The site had just one aromatic residue, a phenylalanine, set in a helix with leucines and charged side chains close by. It belonged to the target, the regulatory protein RecX from Azospirillum, or possibly one domain of it. The binder was a 68-residue minibinder with two helices. Every structure and outcome here came from computer prediction, and none was checked by experiment.

The target sequence: MTEAVEDCRRKFADLVKLNGISSKYIERDTERRILEDGVVRCGLTLEEARGVMRCVADDYDLVFESETDRRIRQVLDKHAGKKGKIGKKQFNQTASILRDFSNDSISEEEARRHIKRIMTDNGWQPKRAGLIPTKRWYRKIET

The starting binder: NIIKIMALIFLVKLRIKIFKKRKKLKKKLDKYEKSGDKKKAKKTKKQLKKAKKIKDKVFDDMREVVFQ

Predicted starting complex, target first:
């Protein structure tokens, strides 16, 4: 590895670290823009850029929104089963798990919006809940 | 170099400020959506878009300093 390439890889790693200072939770659009800089500015392959990001993330306990969403989709898939329906209790439990994955970097309301988005993207439906069973508990979540 | 480091410290402080502002706006949006105040919710969404543009500009500035 040449000195110029090594210097640029170091600068790229520094950019990742700096973006993690204010919040350890890295949003999808921020991740994409960082990866683009590694490829465009440093001539890294996408795989090399992702490797550097992974190393920094492991060292600094950074969490990527794309990774938490993937893990949460797996949990929701298990809850949905063949019927594709998720109850209020399961939804709230999943929101707690998402916050745990994010090291509490996102709010409960942000977690609920993310889960509803994932459910919508995968065609999963809420179950009715309450004394008079309705879907209001789910409908009121704004996405 | 000292000038580069001072610029990065300033930009990190701005990043922290804008993330705190975005967090406050997200709480406001949640409050207005729960209360059904569609007018205030729409206004808050516009404020979040503006705050996101500032976040993106701070990111761009940090990137330019880092890669100098």
């Amino acid at each position: 590895m040449t000195e110029a390439v090594e210097d640029c890889r170091r600068k790229f790693a520094d950019l990742v670290k700096l973006n993690g200072i204010s919040s350890k939770y890295i949003e999808r659009d921020t991740e994409r823009r960082i990866l683009e800089d590694g490829v465009v500015r440093c001539g890294l392959t996408l795989e090399e850029a992702r490797g550097v990001m992974r190393c920094v993330a492991d060292d600094y306990d950074l969490v990527f929104e794309s990774e938490t969403d993937r893990r949460i989709r797996q949990v929701l898939d298990k809850h949905a089963g063949k019927k594709g329906k998720i109850g209020k209790k399961q939804f709230n439990q999943t929101a707690s798990i998402l916050r745990d994955f994010s090291n509490d970097s996102i709010s409960e309301e942000e977690a609920r919006r993310h889960i509803k988005r994932i459910m919508t993207d995968n065609g999963w439906q809420p179950k009715r809940a309450g004394l008079i069973p309705t879907k209001r508990w789910y409908r009121k979540i704004e996405t | 170099n000292i000038i580069k480091i001072m610029a990065l410290i300033f930009l990190v402080k701005l990043r922290i400020k804008i993330f705190k502002k975005r967090k406050k706006l997200k709480k406001k949006l949640d409050k207005y959506e729960k209360s059904g105040d569609k007018k205030k919710a729409k206004k808050t969404k516009k404020q979040l878009k503006k705050a996101k543009k500032i976040k993106d500009k701070v990111f761009d500035d940090m990137r330019e300093v880092v890669f100098q």

That phenylalanine was the target's F12, and the binder's F67 rested against it. From there the binder's second helix ran past target R41, D37 and R33, while its first helix crossed target L18, I21 and S22 toward a group of glutamates. Each mutant was compared with the baseline, the best design up to that point.

The first mutant combined V12→Y and V66→Y, and predicted binding was sharply reduced. In the baseline, binder V12 had touched target I21, and binder V66 had lain against target K11 and L15. The mutant could not be placed reliably on the target. Tyrosine may have been too bulky for one or both spots, and the starting design stayed as the baseline.

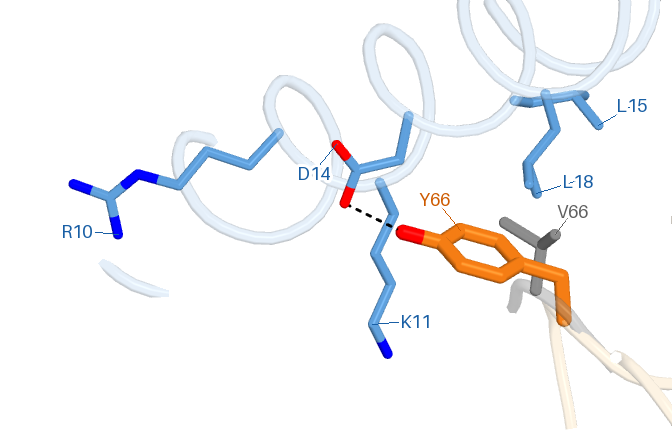
V66→Y near target K11, L15 and L18, with the old side chain gray, the new one orange and the target's residues blue. Only one of the repeated predictions is pictured each time, with dashes for its possible hydrogen bonds; the description keeps to bonds found in a majority of the models.

With F10→Y and F59→V, predicted binding improved. Binder position 10 had no lasting contact with the target either way. Binder F59 had pressed against target N19, R33 and I34, whereas the valine only grazed N19, T30 and R33. Elsewhere, binder D30 gained a salt bridge to target R113. A smaller side chain at 59 perhaps let the helix settle differently, although neither edit was tested alone. Both went into the new baseline.

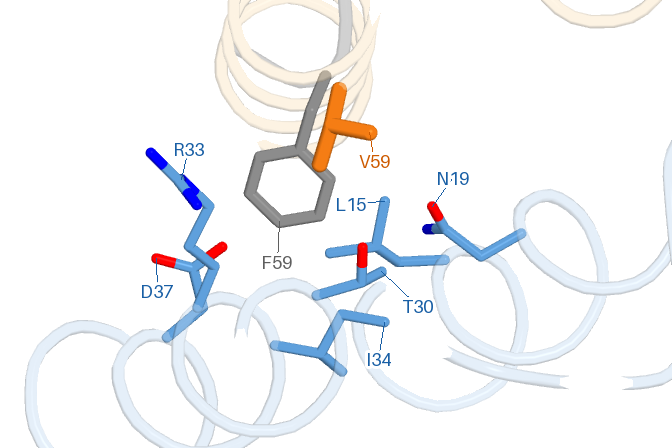
F59→V with target N19, T30, R33 and I34.

R22→Y together with M62→K was predicted to destabilize the complex severely. Binder R22 had formed a salt bridge with target E27, and binder M62 had covered target L18. No trustworthy arrangement emerged for the mutant. Losing a charge pair and putting a charge beside a leucine were both plausible causes, and the pair was dropped.

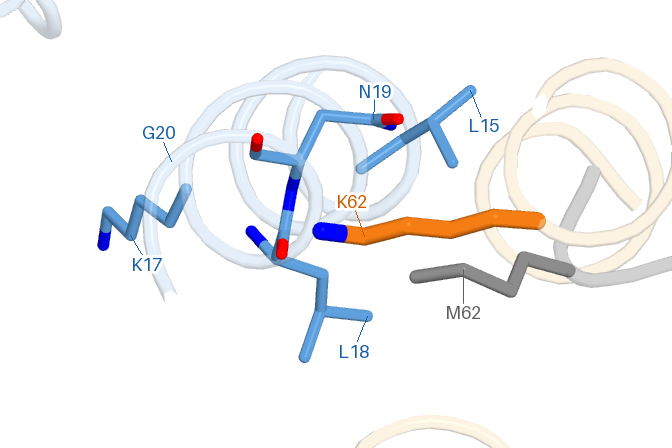
M62→K near target L15, L18 and N19, with the mutant laid onto the earlier design's pose.

The single edit R63→S outperformed the baseline in silico. The binder's arginine had made salt bridges with target E36 and D37, but it also sat close to the positive charge of target R33. Serine kept the contact with target L15 and hydrogen-bonded to D37. Farther away, binder K34 picked up a salt bridge to target E108. The likely lesson was that a small, neutral hydroxyl could satisfy the aspartate without crowding the target's arginine. This mutant became the baseline.

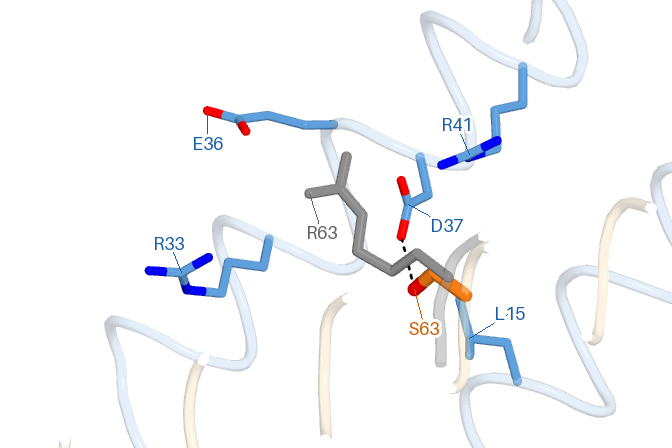
R63→S with target L15, R33, E36, D37 and R41.

Next came K45→P and K55→P, which greatly reduced predicted binding. Binder K45 had paired with target E142, while binder K55 had paired with target E27 and hydrogen-bonded to T30. Neither proline held on to the target. Proline also lacks the backbone hydrogen that a helix relies on, so the second helix may have been distorted as well. The baseline kept its lysines.

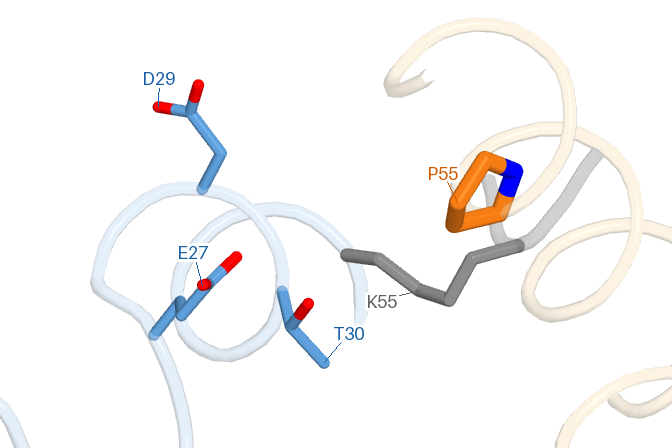
K55→P with target E27, D29 and T30.

E33→Q left predicted binding essentially unchanged. The binder's glutamate had been near the like charge of target E109, and the glutamine lay against target E142 instead. The salt bridge from binder K34 to target E108 disappeared, possibly offsetting any relief from repulsion. The edit was not kept.

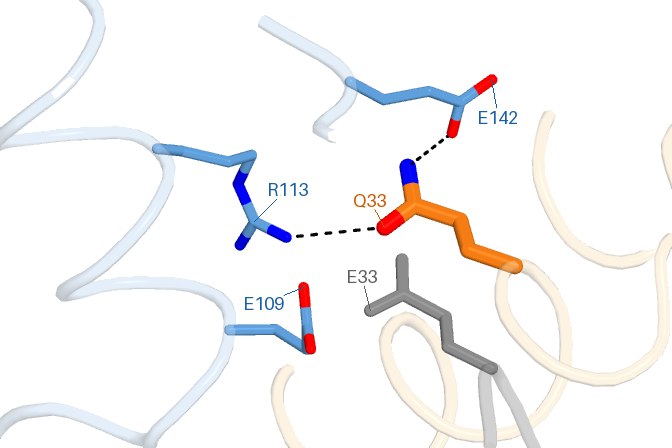
E33→Q with target E109, R113 and E142.

After L8→M, the mutant performed much like the baseline in silico. The binder's leucine had only brushed target L18, and the flexible methionine made fuller contact. Either hydrophobic side chain seemed adequate there, and leucine stayed.

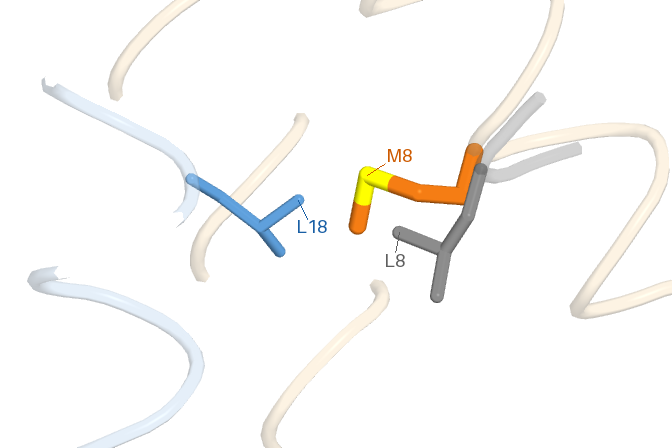
L8→M beside target L18.

The pair K23→R and K26→Q was predicted neither to stabilize nor to destabilize the complex. Binder position 23 traded a salt bridge with target D104 for one with target E110. Binder position 26 still touched E110 but gave up its salt bridge there, along with a hydrogen bond to the backbone of target S105. The arginine apparently took over the lysine's role, and the baseline stood.

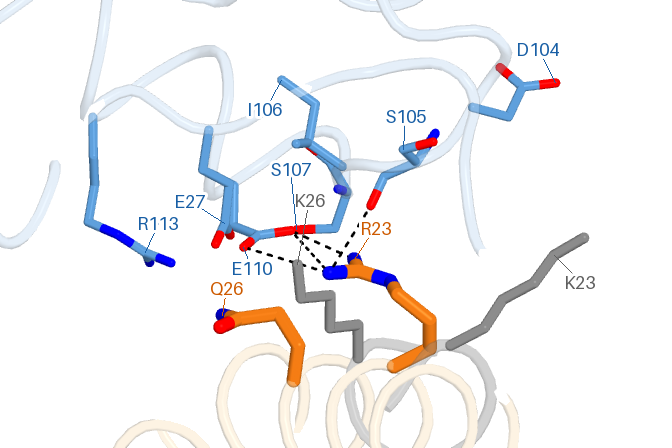
K23→R and K26→Q with target D104, S105 and E110.

Predicted binding also held steady with K23→M. The binder's salt bridge to target D104 gave way to simple contact with target S105. That charge pair therefore seemed dispensable, though methionine offered no reason to switch.

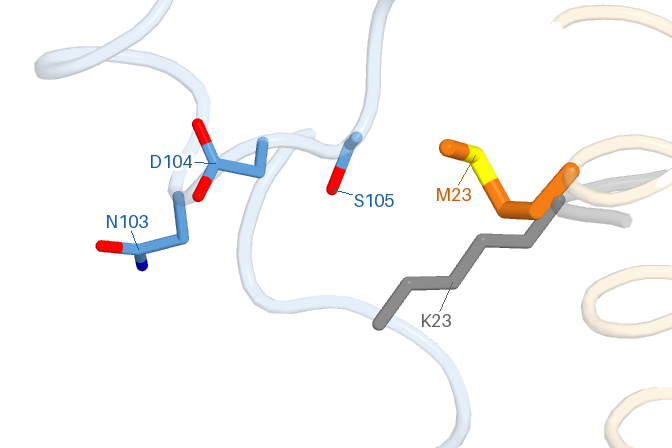
K23→M with target N103, D104 and S105.

A mutant carrying F19→N and D30→M underperformed in silico. Binder F19 had lain over target S22 and S23, while the asparagine made a hydrogen bond to the backbone of S22. Binder D30 had hydrogen-bonded to target S107 and the backbone of E108, and methionine found no stable partner. The loss of the ring, of the aspartate's bonds or of both could have been responsible. Neither edit was retained.

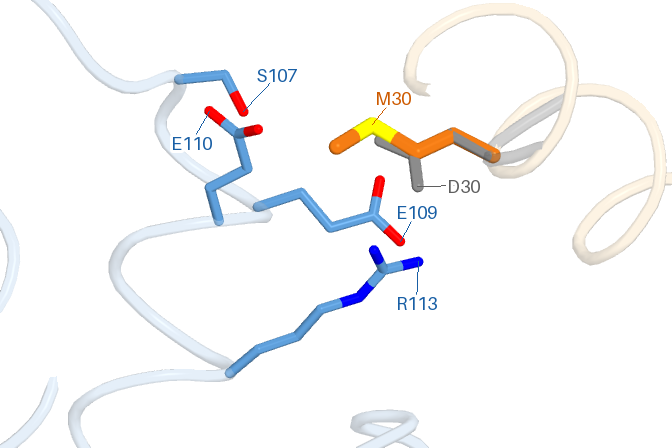
D30→M near target S107, E109 and E110, with the old binder laid onto the new pose.

R15→Q with F19→H was predicted to stabilize the complex. Binder R15 had hydrogen-bonded to target N19 through both its side chain and its backbone. The shorter glutamine bonded to N19 and also to target S22. Histidine preserved the ring contact with target S22 and S23, and binder K52 came to rest on target D29. An amide and a polar ring plausibly suited this uncharged, polar stretch, though their contributions could not be separated. Both entered the baseline.

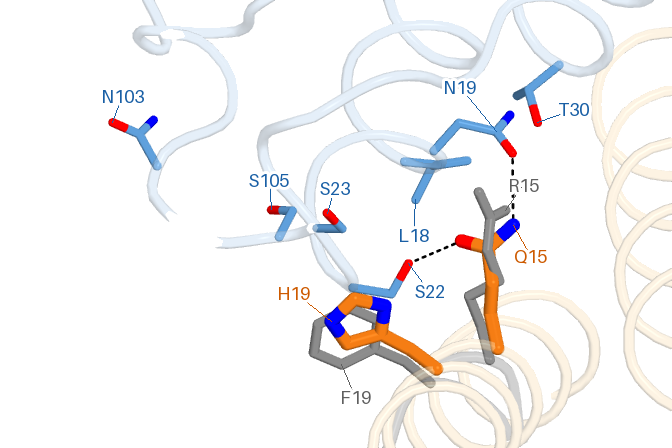
R15→Q and F19→H with target N19, S22 and S23.

I54→E made no real difference to predicted binding. Neither residue at this binder position engaged the target consistently, which probably explained the tolerance. Isoleucine remained.

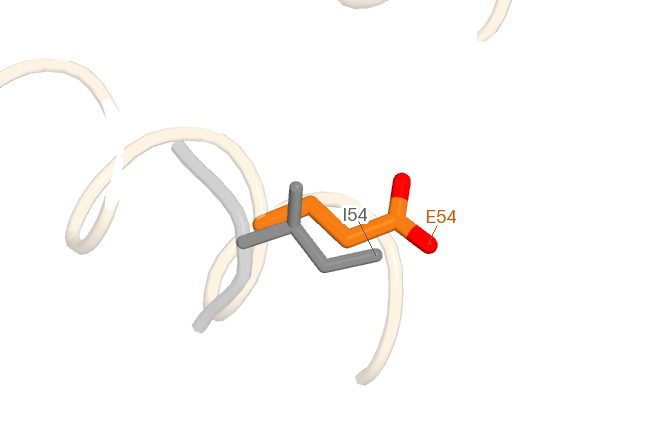
I54→E, with no target residue close enough to be drawn.

Combining I18→V and E33→R gave a tie with the baseline in silico. Binder position 18 stayed off the interface. Binder E33 had paired with target R113 while sitting near target E109 and E142. Arginine reversed the situation, pairing with E142 while sitting near R113. One attraction seemed to replace another, and the edits were set aside.

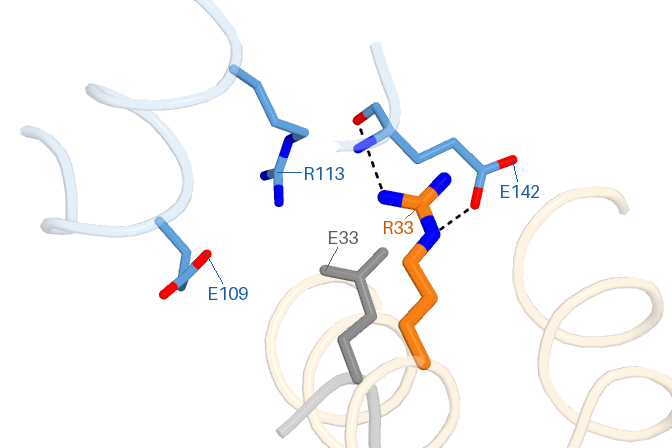
E33→R with target E109, R113 and E142.

For K4→E and L29→Y, predicted binding was about the same. The first edit removed a positive binder charge near target K11 without forming a new contact. The second turned a glancing touch on target R113 into firmer packing. Binder K45 meanwhile lost its salt bridge to target E142, which may have cancelled any benefit. The baseline was left as it was.

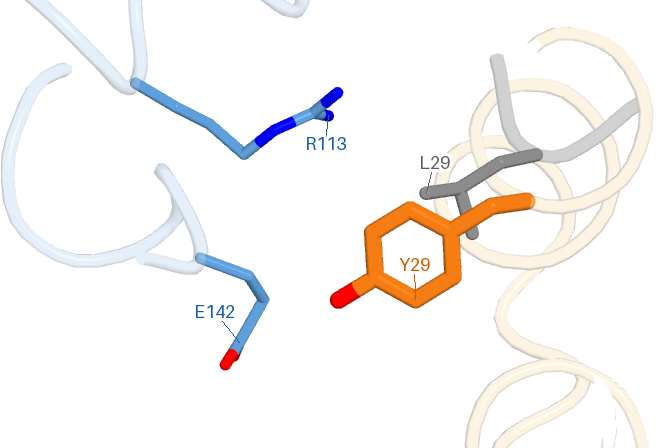
L29→Y with target R113 and E142.

E33→R returned alongside K27→D, and again predicted binding was unchanged. Binder position 27 had no regular target partner before or after. The arginine paired with target E142 while binder K45 let go of it, suggesting that the glutamate had merely changed partners. Nothing was carried forward.

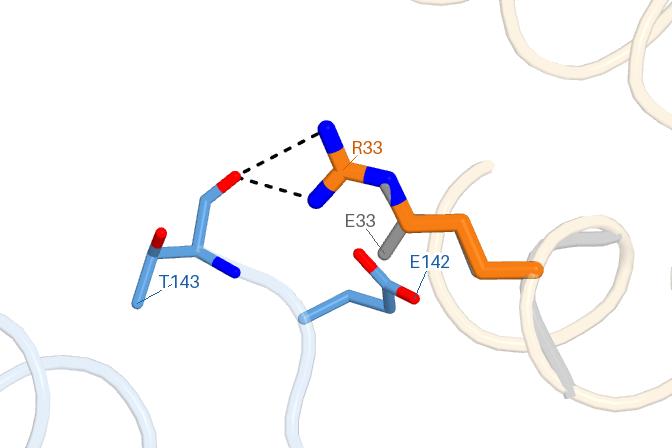
E33→R near target E142 and T143, with the old binder laid onto the new pose.

With V12→F and H19→D, predicted binding was reduced. The binder's phenylalanine spread from target I21 onto S22, while the aspartate scarcely reached S22 and left S23. Binder Q15 lost its hydrogen bond and packing with target S22. A bulky ring at 12 may have displaced the glutamine, or the missing ring at 19 may have loosened the patch. The baseline was kept.

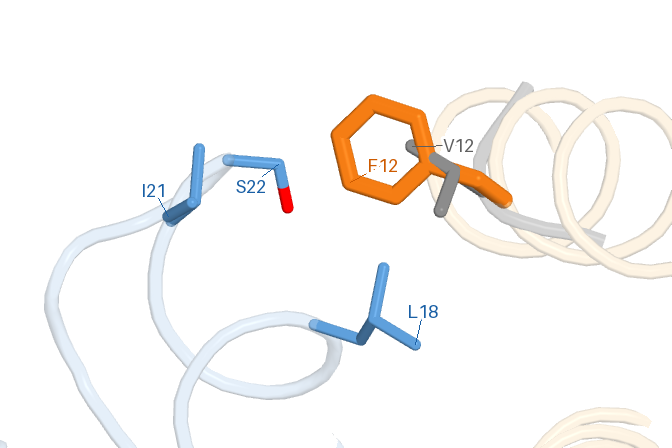
V12→F with target L18, I21 and S22.

The best design overall thus carried F10→Y, R15→Q, F19→H, F59→V and R63→S. It far outperformed the starting binder in silico, and its interface was predicted with confidence.

Its sequence: NIIKIMALIYLVKLQIKIHKKRKKLKKKLDKYEKSGDKKKAKKTKKQLKKAKKIKDKVVDDMSEVVFQ

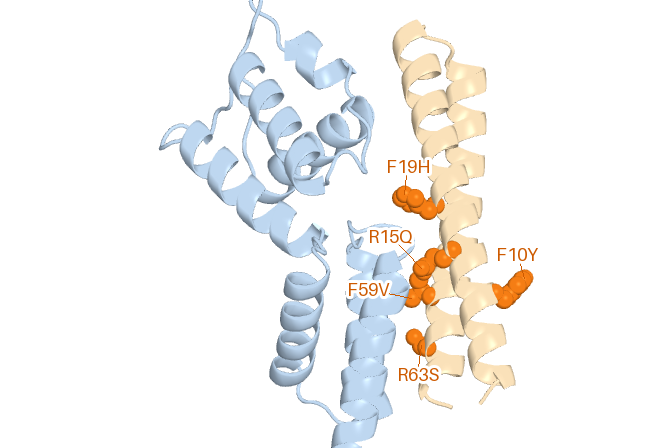
The whole final complex, with the target pale blue, the binder pale orange and the side chains that differ from the start as orange spheres.

So what did this target want? The predictions favored a hydrophobic strip, with binder F67 against target F12 and its neighbors, V66 on target L15, L8 on target L18 and V12 on target I21. They favored small side chains near target R33, with valine at binder position 59 and serine at 63, the serine being the only gain traced to a single edit. Around target N19, S22 and S23, they favored glutamine at binder position 15 and a ring at 19.

The best design also kept complementary charges: binder R22 and K55 faced target E27, binder D56 and D60 faced target R33, and binder E64 faced target R41. Binder D30 retained its hydrogen bond to target S107. Changes at binder positions 23, 33 and 54 made little predicted difference.

The predictions argued against a long positive side chain at binder position 63. More tentatively, since these edits came in pairs, they argued against aromatics at binder positions 12 and 66, lysine at 62, prolines in the second helix, and giving up the ring at 19, the arginine at 22 or the aspartate at 30.